# Reviewing a minibinder for archaeal ribosomal protein eL14

A phenylalanine sits between a leucine and a glutamate in the C-terminal tail of eL14, a protein of the archaeal large ribosomal subunit. That tail and several neighboring loops form the site for a 90-residue helical minibinder. All structures and binding effects here are computed and await testing by experiment.

Target: MVKVIDVGRVVVKVLGREAGRKAVVVDIVDENYVVITGPKSLSGVRRRRVNINHIEPTDKKIEIKKGASDEEVLKALEAAGLVEYMKERVKPKLFEITPADVK

Starting binder: SPLAYVKRVTRRKFRSEEEKREEREILERMVVLAIERYLKIIDDAPKEDLSDIIDDYEEILKELKKMGASEKVLNRVKEFIERLKELKNQ

Predicted structure:
Amino acid sequence: MVKVIDVGRVVVKVLGREAGRKAVVVDIVDENYVVITGPKSLSGVRRRRVNINHIEPTDKKIEIKKGASDEEVLKALEAAGLVEYMKERVKPKLFEITPADVK
Amino acid sequence: SPLAYVKRVTRRKFRSEEEKREEREILERMVVLAIERYLKIIDDAPKEDLSDIIDDYEEILKELKKMGASEKVLNRVKEFIERLKELKNQ
């Protein structure tokens, strides 16, 4: 399974009280930063620039143009059948503990 | 979250002191591992996220003291909290 951080990718936030909430990448700023949106109405994540180390890619991607509006993102998520998926909060992989991690 | 894991362990009823010691050692290693994972990505974290992590680790410190965690581990948690406070204030 190939997971990259590209426009249209669904990602999971890993830091703070929003950790585990999902968002969509709408723009690539540079090698370290992207713009994401939940949009806020859906996952609670506001449109904002984030460091790529503070998100984790999922295997879900929607087809949108770079810079797509929150409205366009929402429509694309509806078309892809991902609205309920975006509302679901998950544990970031950063904090999954394995038996090997604790031996 | 690391805090949720810590609370789950420290709130358990243990069958023996040996079981408690074993679970304490695992808990200590998990807490240190989480610190190491945070440190790899914490530079440039938004101040709001830093505040959330600080609050969590101050509570983790209290839980670890109740569990009888080693001075080495308690100091590592204190150092992490101070590092986060430094990052928040720059």
């Amino acid at each position: 399974m190939v997971k990259v951080i590209d426009v249209g990718r669904v990602v999971v936030k890993v830091l703070g009280r929003e950790a585990g909430r999902k968002a969509v990448v709408v723009d690539i700023v540079d090698e370290n930063y992207v713009v994401i949106t939940g949009p806020k109405s859906l996952s609670g994540v506001r449109r904002r620039r984030v460091n790529i180390n503070h998100i984790e890619p999922t295997d879900k991607k929607i087809e949108i143009k770079k810079g797509a509006s929150d409205e366009e993102v929402l429509k694309a998520l509806e078309a892809a059948g991902l609205v309920e998926y975006m509302k679901e909060r998950v544990k970031p992989k950063l904090f999954e503990i394995t038996p090997a991690d604790v031996k | 979250s690391p805090l949720a894991y810590v609370k789950r362990v420290t709130r358990r009823k243990f069958r023996s002191e040996e079981e408690k010691r074993e679970e304490r050692e695992i808990l200590e290693r998990m807490v240190v591992l989480a610190i190491e994972r945070y440190l790899k990505i914490i530079d440039d974290a938004p101040k709001e996220d830093l505040s959330d992590i600080i609050d969590d680790y101050e509570e983790i410190l209290k839980e670890l003291k109740k569990m009888g965690a080693s001075e080495k581990v308690l100091n590592r948690v204190k150092e992490f909290i101070e590092r986060l406070k430094e990052l928040k204030n720059q």

Binder helix 2 runs along the target's tail, from L94 and the phenylalanine, F95, to K103, while helix 3 meets the target's L15–R17 loop. Each step modifies the parent, the best design so far.

## Helix 2 and the target's tail

The first step combines R37→S and D52→E, and predicted binding is much weaker. In the parent, R37 hydrogen-bonds to the backbone of target L94 and E96 and forms a salt bridge with D101, while binder D52 lies against target G16 and R17. Serine lacks arginine's reach and charge, but the variant cannot be placed reliably, and either substitution could be responsible.

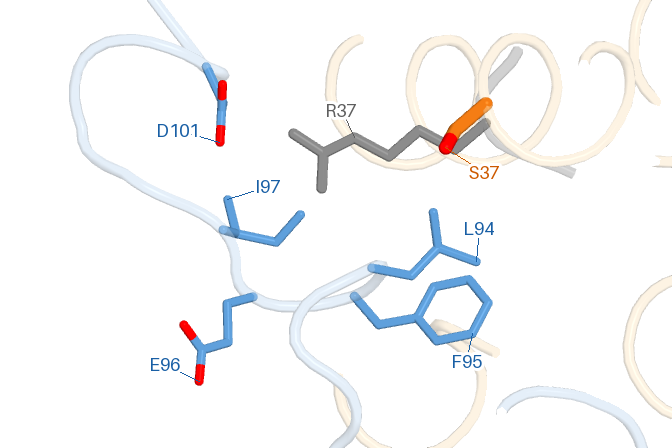
R37→S overlaid on the parent's pose, with the old side chain gray, the new one orange and target L94–I97 and D101 blue. Here and below, any dashes link polar atoms that lie close in one sampled model; the text goes by what most predictions agree on, which may be fewer bonds.

R29→K, L33→V and I53→P together are predicted to impair binding. R29 originally bonds to the backbone of target D101 and K103, L33 rests on target D101, and I53 grazes target L15. The new pose is uncertain. Lysine offers fewer hydrogen bonds than arginine, and proline may distort helix 3.

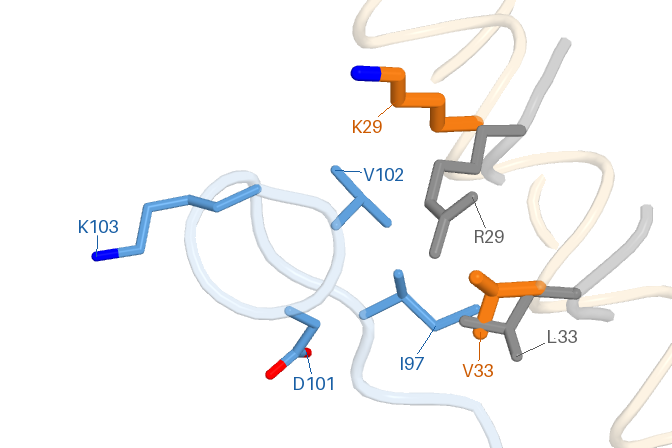
R29→K and L33→V beside target I97 and D101–K103.

## The target's histidine and glycine loops

I41→H with D56→E gives a large predicted loss. The parent's I41 sits against target N53 and H54, and its D56 pairs with target R17. No dependable complex emerges, so a poorly fitting histidine and a displaced carboxylate both remain possible causes.

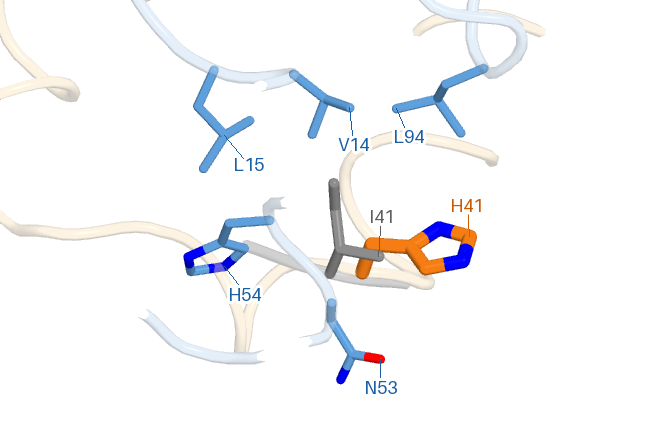
I41→H superimposed on the parent near target L15, N53, H54 and L94.

With D49→N and D52→L, predicted binding is sharply reduced. Both aspartates belong to helix 3: D49 covers target L15 and G16, and D52 hydrogen-bonds to the backbone of target R17. The variant has no settled placement, perhaps because it loses two negative charges beside a basic patch.

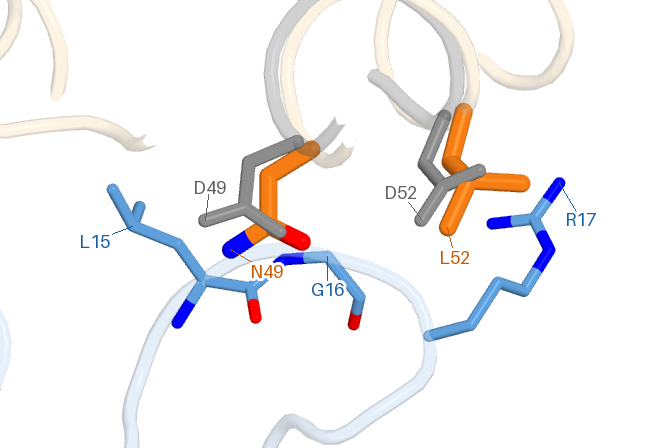
D49→N and D52→L in the parent's pose, facing target L15–R17.

Pairing D43→N with D49→N is predicted to impair binding severely, and the model finds no convincing arrangement. Loop residue D43 has no consistent target contact, so suspicion falls on the charge removed from D49, although that substitution is not tested alone.

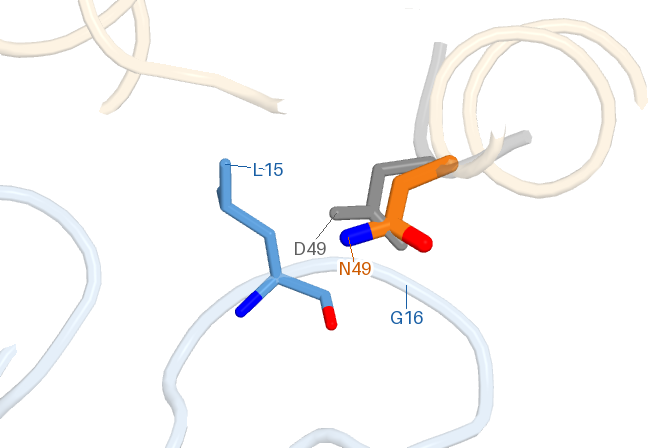
D49→N overlaid on the parent beside target L15 and G16.

For L33→E, I41→Y and D49→Y, the predicted effect is strongly negative. Without a reliable new structure, only the old contacts offer clues. Glutamate would face the like charge of target D101, and the tyrosines might crowd the target around H54 and G16.

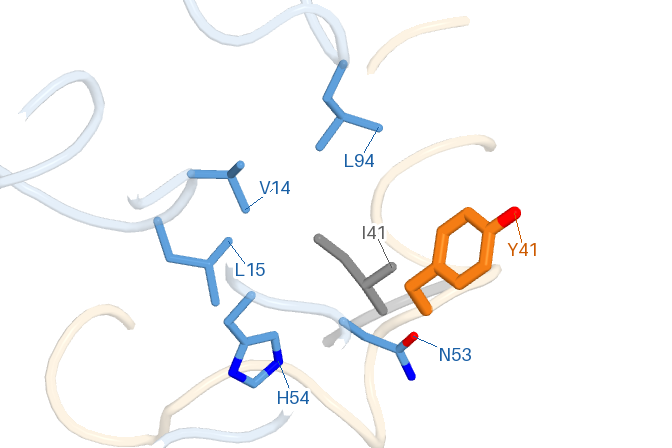
I41→Y in the parent's pose among target L15, N53, H54 and L94.

## The surface around target F95 and I97

L33→V, E48→D and K88→R are predicted to improve binding, and this variant becomes the parent. V33 keeps the contact with target D101 and adds I97, while positions 48 and 88 have no stable partner before or after. Binder M30, I41 and I42 pick up target V102, L94 and L15 respectively, though binder I26 leaves V102. The smaller valine may let helix 2 settle closer, but its contribution is not isolated.

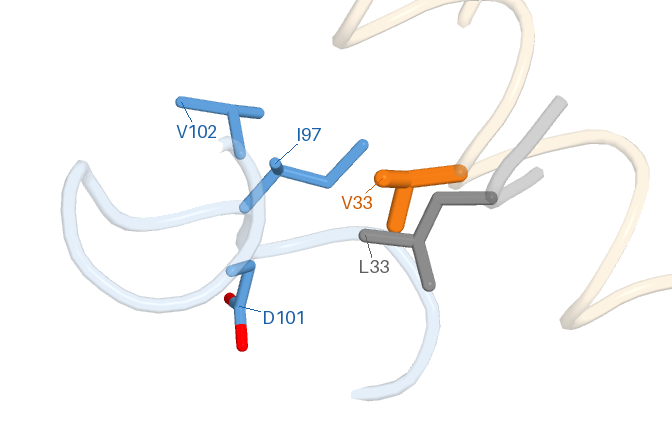
L33→V next to target I97, D101 and V102.

After V33→I, Y38→R and D44→S, predicted binding is far weaker, with no trustworthy pose. The parent's Y38 spans target L15 and F95, a nonpolar surface that probably suits arginine poorly. Added bulk at binder position 33 could also matter, whereas D44 only brushes target N51 and H54.

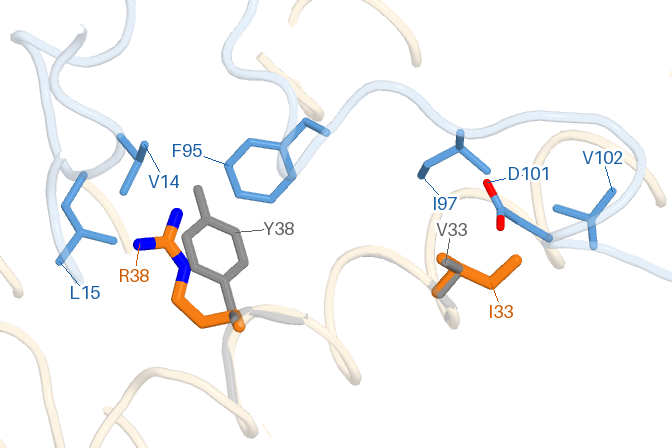
V33→I and Y38→R superimposed on the parent near target L15, F95, I97 and D101.

A34→Y with P46→D brings a predicted gain, and both are carried forward. Alanine scarcely reaches target F95 and I97, whereas tyrosine lies against F95 and hydrogen-bonds to its backbone. In the binder's loop, D46 trades proline's glancing contact with target H54 for a salt bridge to target R48. Either interaction could explain the gain. Binder I26 also regains target V102, and Y5 meets target I97 as V33 leaves it.

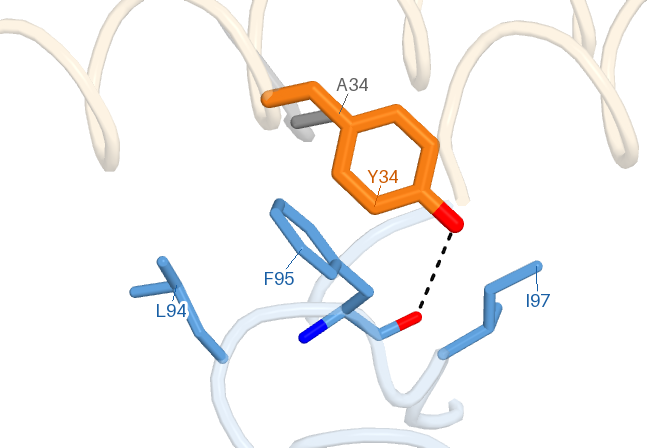
A34→Y alongside target L94, F95 and I97.

## The tip of the target's tail

R15→K and I26→M leave predicted binding essentially unchanged, so the parent stays. Position 15 makes no steady contact either way, and methionine rests on target V102 as isoleucine does. Extra packing by binder V33 and Y34 may offset contacts lost by Y5 and R29.

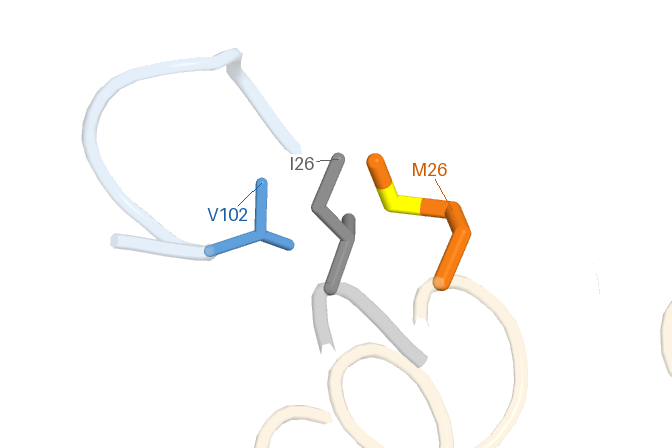
I26→M beside target V102.

When P2→L accompanies I26→M, predicted binding is improved, and both join the parent. M26 again meets target V102, while L2 gives up proline's contact with target F95. Binder V33 and Y34 gain target I97 and R37 gains target F95, although Y34 loses its hydrogen bond. Comparison with the previous step hints that replacing proline helps, but these mixed changes do not establish why.

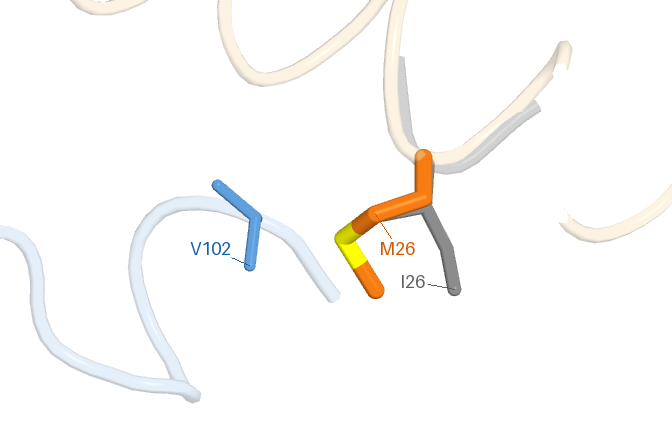
I26→M at target V102, with the earlier binder overlaid on the new pose.

The predicted effect of R29→T and D56→N is negative. Threonine still touches target V102 but lacks arginine's hydrogen bond to its backbone, and neutral N56 loses the salt bridge to target R17. Giving up a polar anchor at each end of the interface plausibly explains the loss.

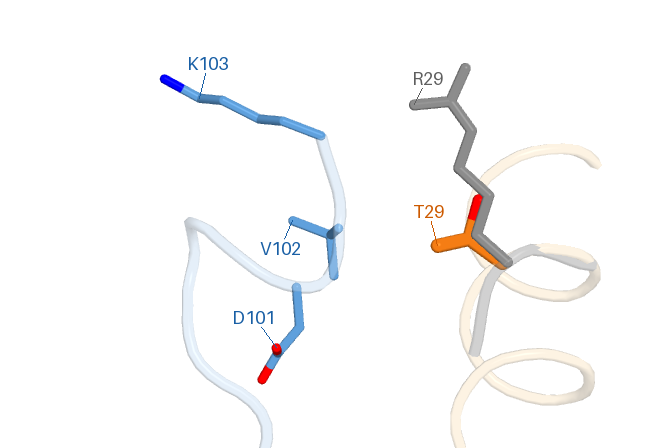
R29→T facing target D101–K103.

## The middle of helix 2

Y34→W, R37→A and Y57→F produce a large predicted loss. The binder moves to a different pose, with W34 against target V4, I5, I52 and P57, and A37 against target V4 and P57. Binder position 57 has no lasting contact in either pose. Removing R37's bonds may release the tail, though the larger ring at position 34 could contribute.

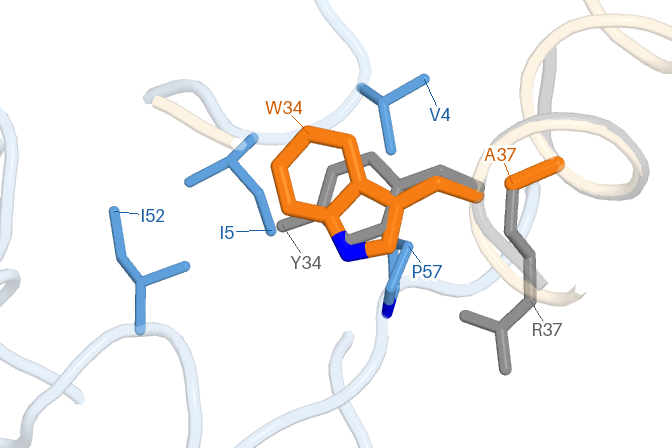
R37→A and Y34→W near target V4, I5, I52 and P57, with the parent overlaid on the new pose.

Predicted binding is reduced by M30→I with Y34→E. The shorter isoleucine only skims target I97 and V102, which methionine covers. E34 retains target F95 but loses I97, suggesting that this stretch favors side chains with more nonpolar reach.

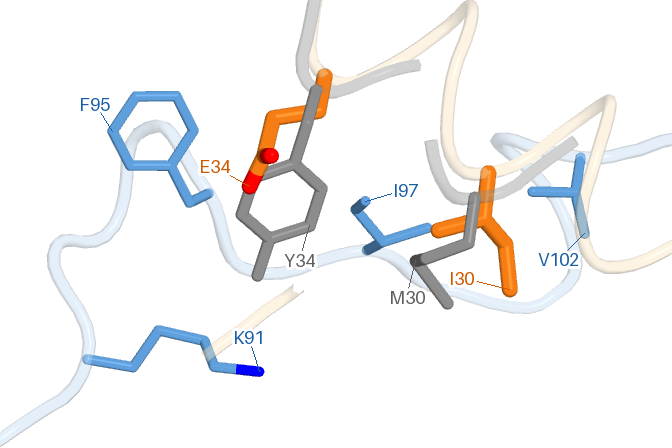
M30→I and Y34→E with target K91, F95, I97 and V102.

Y38→L and I42→A are predicted to impair binding greatly. Leucine keeps the contact with target F95, but neither new residue holds target L15 as its predecessor does. Binder M30 and V33 also lose tail contacts, so uncovering L15 may loosen the whole helix.

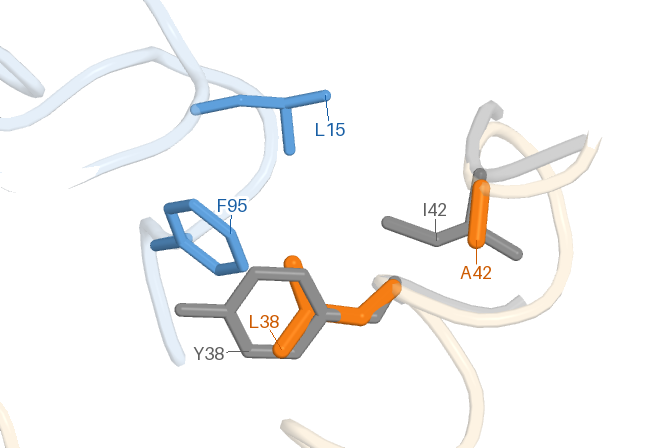
Y38→L and I42→A beside target L15 and F95.

## The charged contacts

With M26→F, R29→L and D44→N, predicted binding is much weaker. F26 loses target V102, as does binder M30. L29 lies against target D101 and V102, but its side chain cannot hydrogen-bond. Position 44 keeps the same faint contacts, which points toward the tail as the likelier source of the loss.

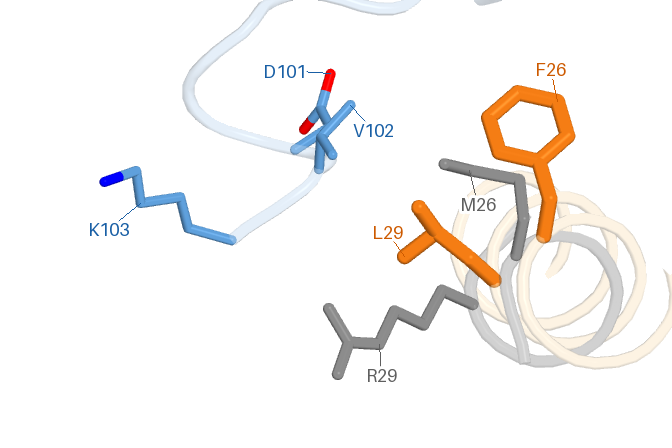
M26→F and R29→L near target D101–K103.

R29→E, D49→Y and D56→Q have a strongly negative predicted effect. In this parent, D49 forms salt bridges with target K13 and R48, despite lying near the target's acidic E18. D56 pairs with target R17, and R29 bonds to the backbone of target V102. The new side chains are ill suited to these interactions, though the variant's placement is too uncertain to show which fail.

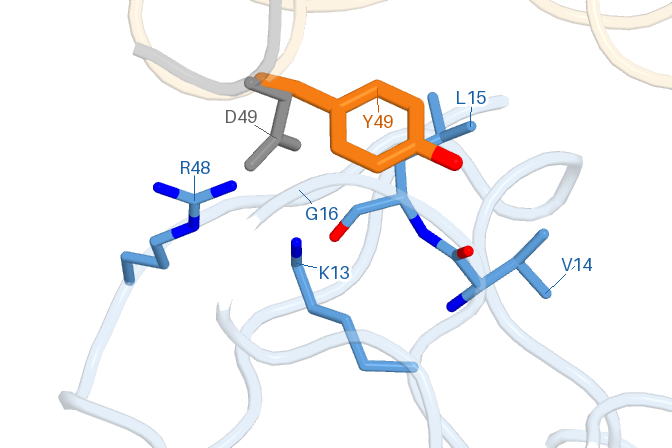
D49→Y in the parent's pose among target K13–G16 and R48.

For V33→H with R37→L, predicted binding is greatly reduced. H33 adds contact with target V102 and a hydrogen bond to the backbone of D101. L37 rests on target F95 and I97 but forfeits arginine's bonds to target L94 and E96 and its salt bridge with D101. The added contacts apparently cannot replace that network.

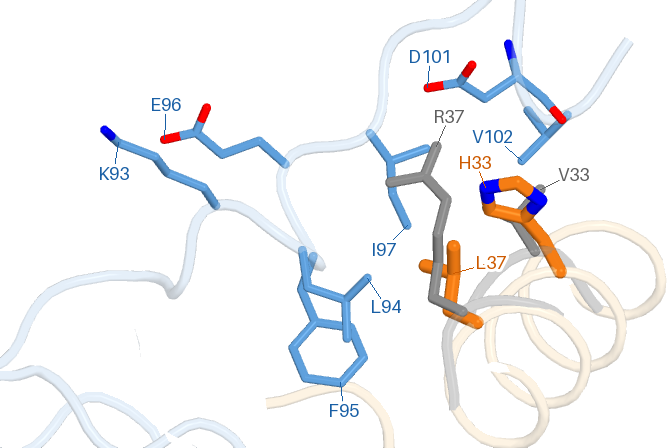
V33→H and R37→L along target K93–I97, D101 and V102.

## The whole interface

The best design is the parent formed by P2→L and I26→M, which also carries L33→V, A34→Y, P46→D, E48→D and K88→R. Its complex is modelled with confidence, and its predicted binding is far stronger than the starting binder's.

Final binder: SLLAYVKRVTRRKFRSEEEKREEREMLERMVVVYIERYLKIIDDADKDDLSDIIDDYEEILKELKKMGASEKVLNRVKEFIERLKELRNQ

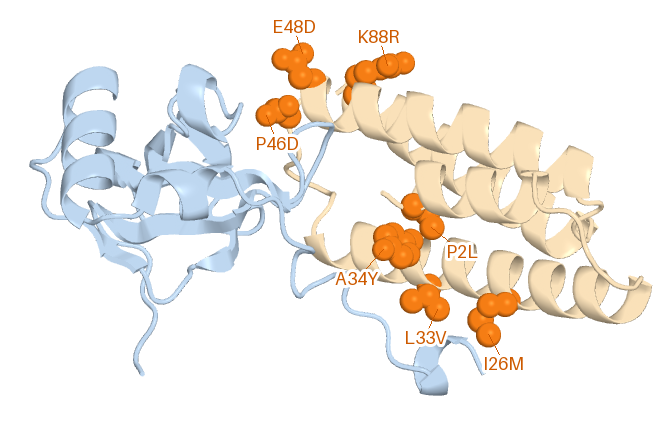
The final complex, with the target pale blue, the binder pale orange and side chains that differ from the start as orange spheres.

Because every step combines substitutions, preferences at single positions remain inferences. The predictions favor a largely nonpolar face on helix 2: M26, M30 and a compact V33 along target I97 and V102, tyrosines at 34 and 38 around target F95, and I41 with the adjoining I42 over target L15. They also favor arginines at binder positions 29 and 37 to hold the tail's backbone, with R37 reaching target D101 as well.

In and just before helix 3, the favored residue is aspartate. Binder D46, D48, D49 and D56 meet the target's basic K13, R17, R46 and R48, while binder D52 bonds to the backbone of R17. The predictions argue against neutralizing these acids, replacing either arginine, putting rings at binder positions 41 or 49, or making the two tyrosines smaller or charged.